# Fitting a minibinder to a cyanophycin synthase-like domain

The surface that this binder covers has two adjoining parts: a beta strand whose backbone is open to pairing, and a helix with exposed leucines. Charged residues, many of them arginines, lie around both. The target is a cyanophycin synthase-like N-terminal domain-containing protein from Coriobacteriia, and the binder is a 90-residue miniprotein.

Target sequence: MTDSALRISHITVKPDRIVARVEVAEERHARTTPSLIAMLAPAYPHLLEHACVNERGDTFAAVAGDTSLPHLLEHMAIENQVRMEGERFATGATYVGKTQWESRVRRIARIELSYADDLVALAALRDAARDLNEAVSLMDAGDPSGRLAQRP

Starting binder sequence: MEVEEVETPKGVFRIYYADPEEAPKAPILEPLRADAARDEDPDEEVLFEIEFDLSDDGVDMKELKKAFEIAREKAKEGKVVYIKFIEVSQ

This is the structural model for those sequences.
Amino acid sequence: MTDSALRISHITVKPDRIVARVEVAEERHARTTPSLIAMLAPAYPHLLEHACVNERGDTFAAVAGDTSLPHLLEHMAIENQVRMEGERFATGATYVGKTQWESRVRRIARIELSYADDLVALAALRDAARDLNEAVSLMDAGDPSGRLAQRP
Amino acid sequence: MEVEEVETPKGVFRIYYADPEEAPKAPILEPLRADAARDEDPDEEVLFEIEFDLSDDGVDMKELKKAFEIAREKAKEGKVVYIKFIEVSQ
């Protein structure tokens, strides 16, 4: 566990959303793979059901196995917010996210996340980043190329 | 410019704040106003900013909550607020 695939180096809190600067350490980490998604699915069981307008459809499932790593982080954070705010979600609250590269060459992304409670959103994002960094690290360690999924 | 601190076992959160008219005169607070990488509407409200690696193991969520509550209070007073984490050796 020496190097992290993602760093969340700056956060701006606005009245309706947080804005996070996310830096991806290596080019090999910049895109997701189906194996990474399979490794995360037990911990993030609703991830593939998220609404997400994208180039392949209107669910995250359409792109999950081949999208930017920061985009996956966004959806993991949304799922964590839903889980942590359980009662509020049950009353119909939803969370909105947006991810884009600010510099694809330097691998710096911008993630925007709406929130009901900014501390919950920050905790959700932190937990998602730690889970994602661990998943990527396990893939790197279990495959000389860094691509194997090893979970039952 | 004023500073409050929240101590943790691995370092110190420093919460810097100032009245908006004083922010250009306090160099430590200038990054709150001049980050073109954020690509933000300059008129859009910012409650506070955080300059540390949120994914760092040294950040305790309990102490972060305390720092955030101070920052929220100062933002409600109309201050410009900036949070930094200073890791210290033991």

The binder's third strand pairs with the target strand at I11 and V13, while its first helix lies against target L119, L122 and A123. Each design makes one swap in the running best, initially the starting sequence, and is compared with it. All structures and changes in binding are computed, and none has been checked by experiment.

## The first helix and the paired strand

R72V, in the binder's first helix, leaves predicted binding essentially unchanged. The arginine forms salt bridges with target D117 and D118 and rests against L119, whereas valine makes no lasting contact. These salt bridges appear to add little overall, perhaps because pairing the charges barely repays the cost of taking them out of water. The swap is not kept.

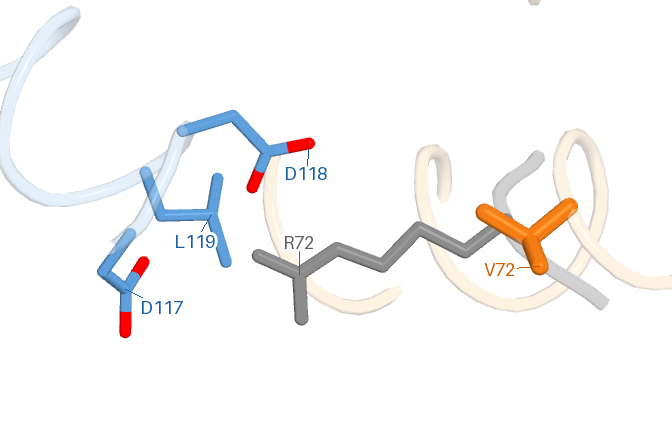
R72V beside target D117, D118 and L119, with the old side chain in gray, the new one in orange and target residues in blue. These views use one predicted model apiece and draw its polar contacts as dashes; a bond that most other predictions lack is treated as absent in the text.

With F48N, in the third strand, computed binding goes down. Asparagine retains both the backbone hydrogen bonding and the packing with target V13, but the surroundings shift. Binder I50 and L54 lose target L122, and binder K65 loses target L119. New contacts, from binder L32, D56 and E69 to target H10, R126 and L119 respectively, do not make up the difference. The large nonpolar ring may help hold its neighbours in place, and F48 stays.

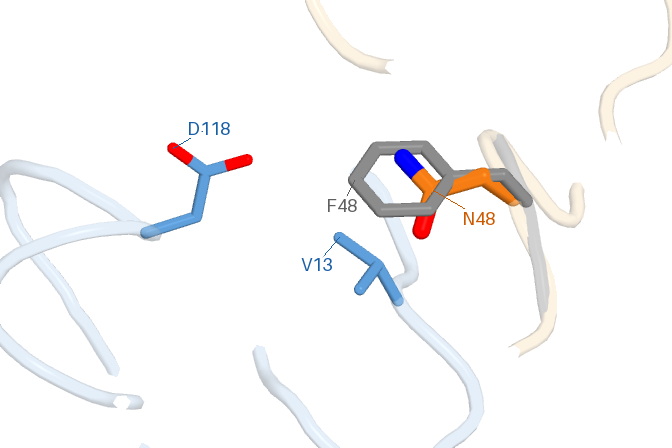
F48N, shown with target V13 and D118.

I50E, further along the strand, brings a large predicted loss. Isoleucine pairs its backbone with target I11 and sets its side chain against I11 and L122. With glutamate, the binder cannot be placed reliably on the target, so the new contacts are unknown. A likely cause is the cost of burying a charge among hydrocarbon side chains. The swap is dropped.

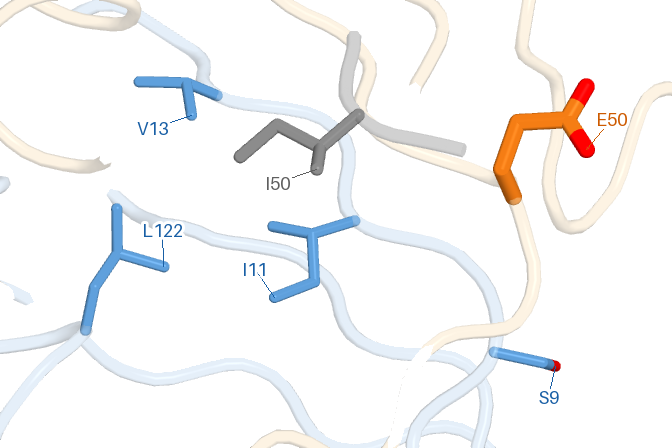
I50E, with the variant superimposed on the earlier design's pose, near target S9, I11, V13 and L122.

Predicted binding is about the same after M61F, in the first helix. Methionine lies against target A123 and R126, and phenylalanine keeps only A123. The site seems to accept either a flexible or an aromatic nonpolar side chain, and the starting sequence remains the running best.

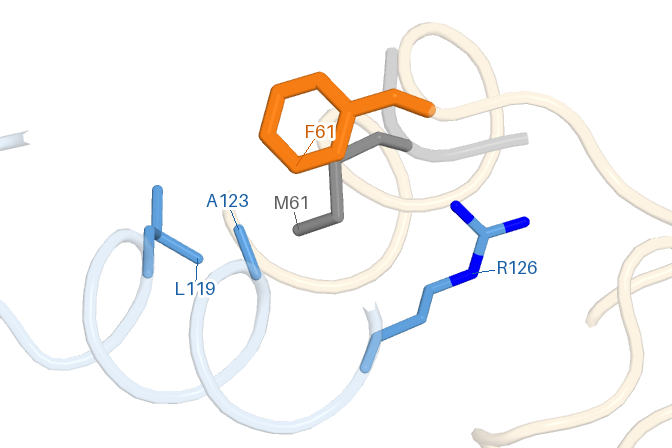
M61F with target L119, A123 and R126.

F68Y, in the same helix, makes predicted binding stronger. Tyrosine preserves the ring's contacts with target L119 and L122, and it also touches D118 and forms a hydrogen bond with it. Elsewhere, the backbone of binder S55 gains a hydrogen bond to target R130, while binder I50 loses its packing against target I11. Tyrosine plausibly suits this boundary because its ring can cover the leucines while its hydroxyl reaches a polar partner. This design becomes the running best.

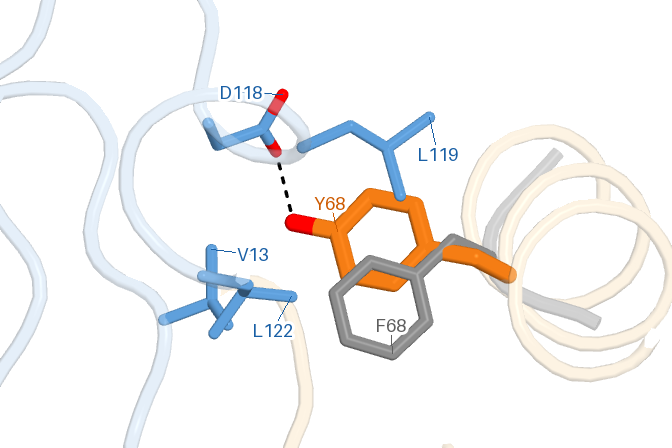
F68Y among target V13, D118, L119 and L122.

## The flanking loops and the charged rim

S55A, in the loop after the third strand, makes no appreciable difference to computed binding. The hydrogen bond to target R130 comes from the binder's backbone, so alanine makes it just as serine does. The serine hydroxyl appears dispensable, but with nothing gained the swap is set aside.

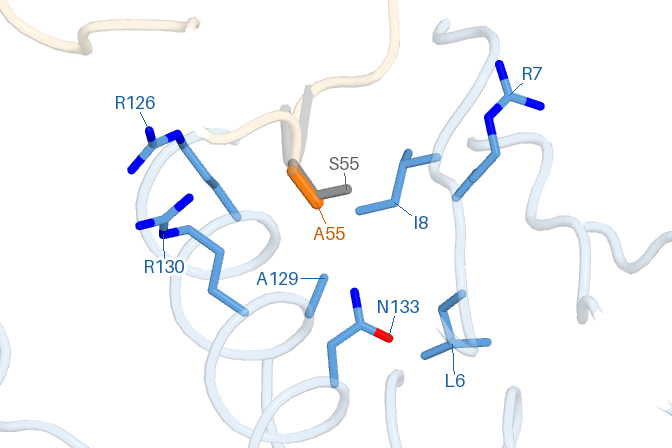
S55A near target L6, R7, I8, R126, A129, R130 and N133.

E44L, in the loop before that strand, reduces predicted binding. Glutamate lies against target K14 and forms salt bridges with K14 and R17, although it is also near the like charge of target D16. Leucine keeps only the packing against K14, and binder E40 also loses its salt bridges to target K14 and R110. Attraction to the basic residues seems to outweigh any repulsion from D16, and E44 stays.

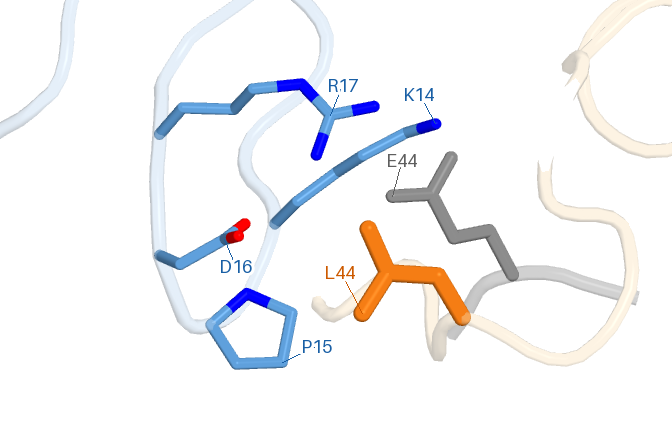
E44L beside target K14, P15, D16 and R17.

E44A, at the same position, gives a predicted loss. Alanine has no persistent contact with the target, giving up both the packing and the salt bridges of glutamate. This time the bridges from binder E40 are not lost, which points to the missing charge at position 44 as the cause common to both swaps. The running best still carries F68Y alone.

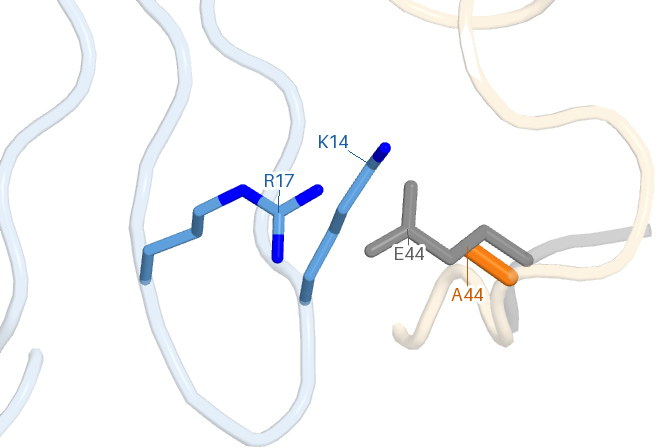
E44A with target K14 and R17.

Back in the first helix, R72K leaves computed binding about level. Lysine keeps the salt bridge to target D118 but lets go of D117 and L119. Together with the valine design, this suggests that neither arginine's reach nor its charge matters much here, and the swap is not carried forward. Salt bridges that look alike in a model, such as those of binder E44 and R72, can differ in value.

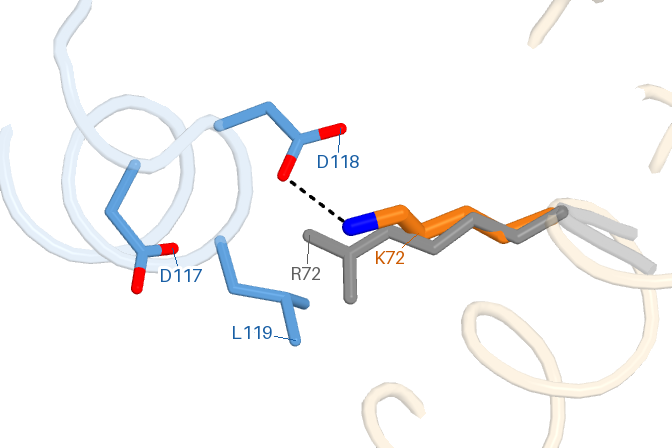
R72K facing target D117, D118 and L119.

## Loop positions at the periphery

Predicted binding is improved by L29D, a swap in a binder loop. Neither leucine nor aspartate is in steady contact with the target, so the contacts do not explain the result. A change in loop shape or a long-range attraction to the target's basic residues is possible, but both are conjecture. L29D joins F68Y in the running best.

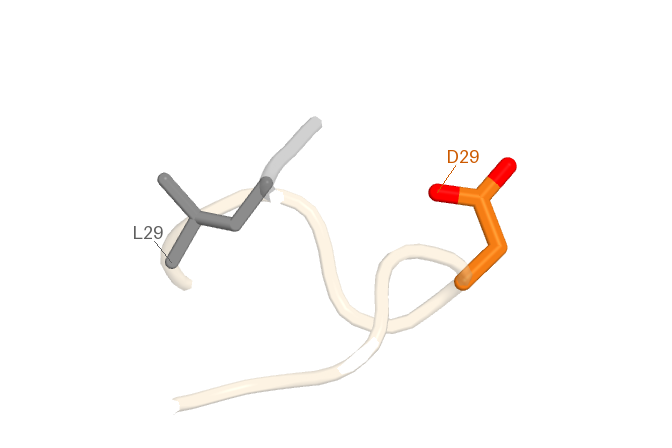
L29D, with the old binder superimposed on the new pose and no target residue near enough to draw.

After A37D, another loop swap, predicted binding is effectively unchanged. Alanine only grazes target E102, and aspartate finds no stable partner. Binder M61 picks up target L122, while binder R72 loses target D117 and L119. Extra negative charge apparently does not help at every position, and A37 is retained.

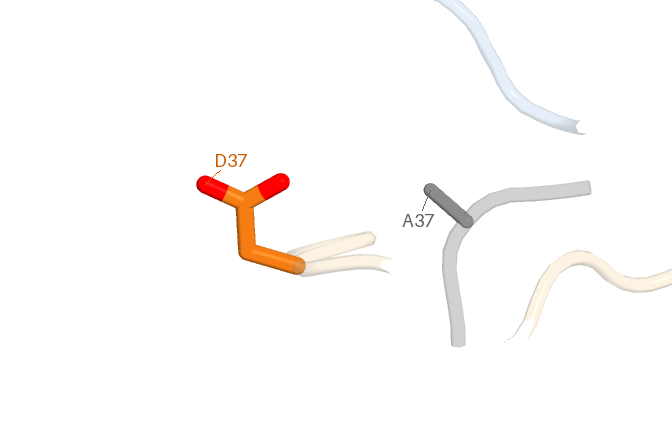
A37D, with the old binder overlaid on the new pose and no target residue within drawing range.

## The paired strand and the loop that follows it

I50Y, in the third strand, makes predicted binding much weaker. Tyrosine keeps the backbone pairing with target I11 and the packing against I11 and L122, and it even adds V13. However, binder Y68 loses target L122, and binder R72 loses target D117 and L119. The R72 changes also occur harmlessly with A37D, so a likelier explanation is that the bulky ring crowds the space between strand and helix. Read alongside I50E, this suggests a site suited to a nonpolar side chain of moderate size. I50 stays.

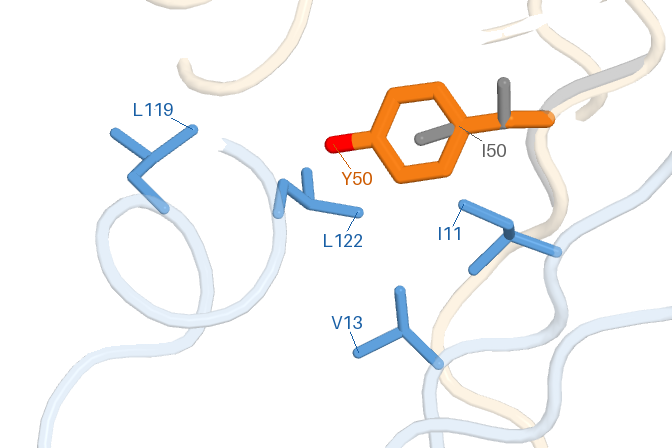
I50Y among target I11, V13, L119 and L122.

Computed binding goes down with D57G, in the loop that follows. In the running best, this aspartate forms a salt bridge with target R130, whereas glycine makes no sustained contact. The lost charge pair is the simplest explanation, though glycine may also loosen the loop. The swap is discarded.

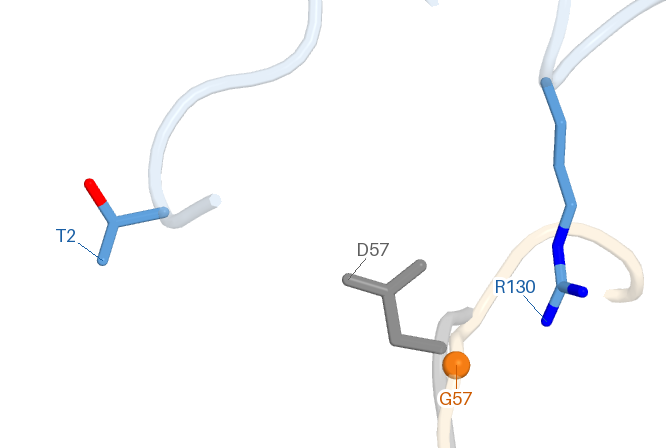
D57G, shown with target T2 and R130.

D53V, at the start of that loop, produces a large predicted loss. Aspartate rests against target R7, forms a salt bridge with it and hydrogen bonds to the backbone of target I8. Valine still touches R7 but can make neither polar interaction. Its neighbour, binder L54, also loses its packing against target L122 and its backbone hydrogen bond to target R126. The aspartate probably both grips the target and positions the loop, and it is retained.

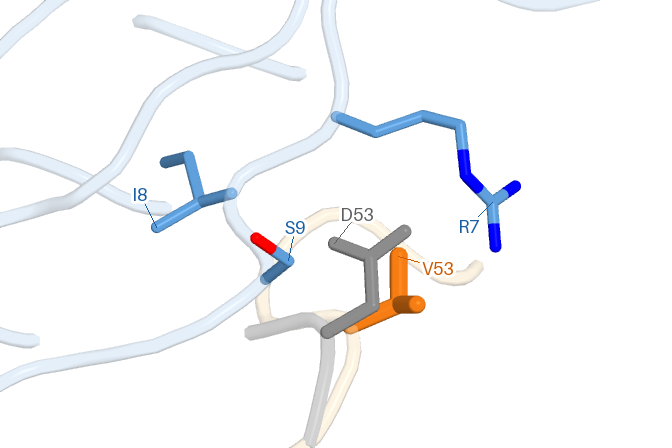
D53V beside target R7, I8 and S9.

F52A, at the end of the third strand, yields a predicted gain. Both phenylalanine and alanine only brush target I8, S9 and H10, so the differences lie elsewhere. Binder Y68 gains contact with target V13, while binder I50 and E51 lose their packing against target L122 and H10 respectively, and binder R72 loses its bridge to target D117. Removing the ring may let the binder settle differently, but these contacts give no clear explanation. The swap enters the running best.

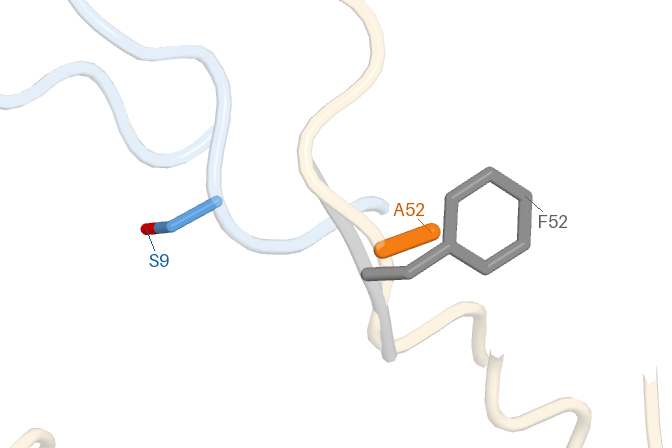
F52A next to target S9.

## The interface as a whole

The best design overall combines L29D, F52A and F68Y, and its predicted binding is far stronger than that of the starting sequence. Its interface is modelled with confidence.

Final binder sequence: MEVEEVETPKGVFRIYYADPEEAPKAPIDEPLRADAARDEDPDEEVLFEIEADLSDDGVDMKELKKAYEIAREKAKEGKVVYIKFIEVSQ

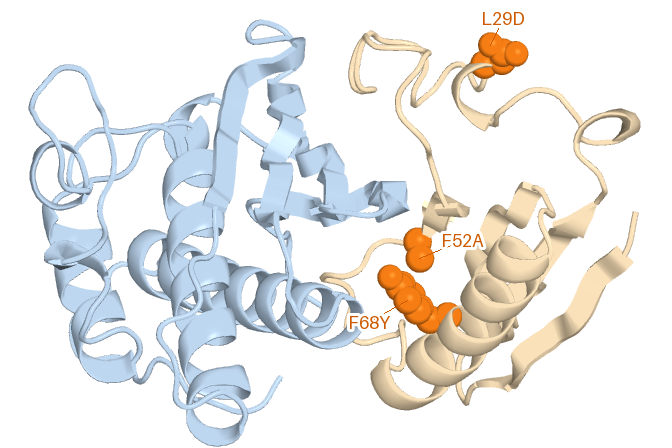
The final complex, with the target in pale blue, the binder in pale orange and the side chains changed by L29D, F52A and F68Y as orange spheres.

The predictions favor a binder that pairs its backbone with the target strand, through L47 and F48 at target V13, I50 at target I11, and L54 at target I8. Nonpolar side chains accompany this pairing, with phenylalanine preferred to asparagine at binder position 48 and a medium aliphatic residue favored at 50. Binder L54, M61, L64 and Y68 gather around target L122, and tyrosine at 68 adds a hydrogen bond to target D118.

Around this centre, the predictions favor acidic binder residues opposite the target's basic ones: E44 for K14 and R17, D57 for R130, and especially D53 for R7. They also favor aspartate at binder position 29 and alanine at 52, for reasons that remain uncertain, while positions 37, 55, 61 and 72 tolerate the swaps tried. The changes to avoid are an acidic or bulky aromatic side chain at 50, a small polar one at 48, and removal of the carboxylate at 44, 53 or 57.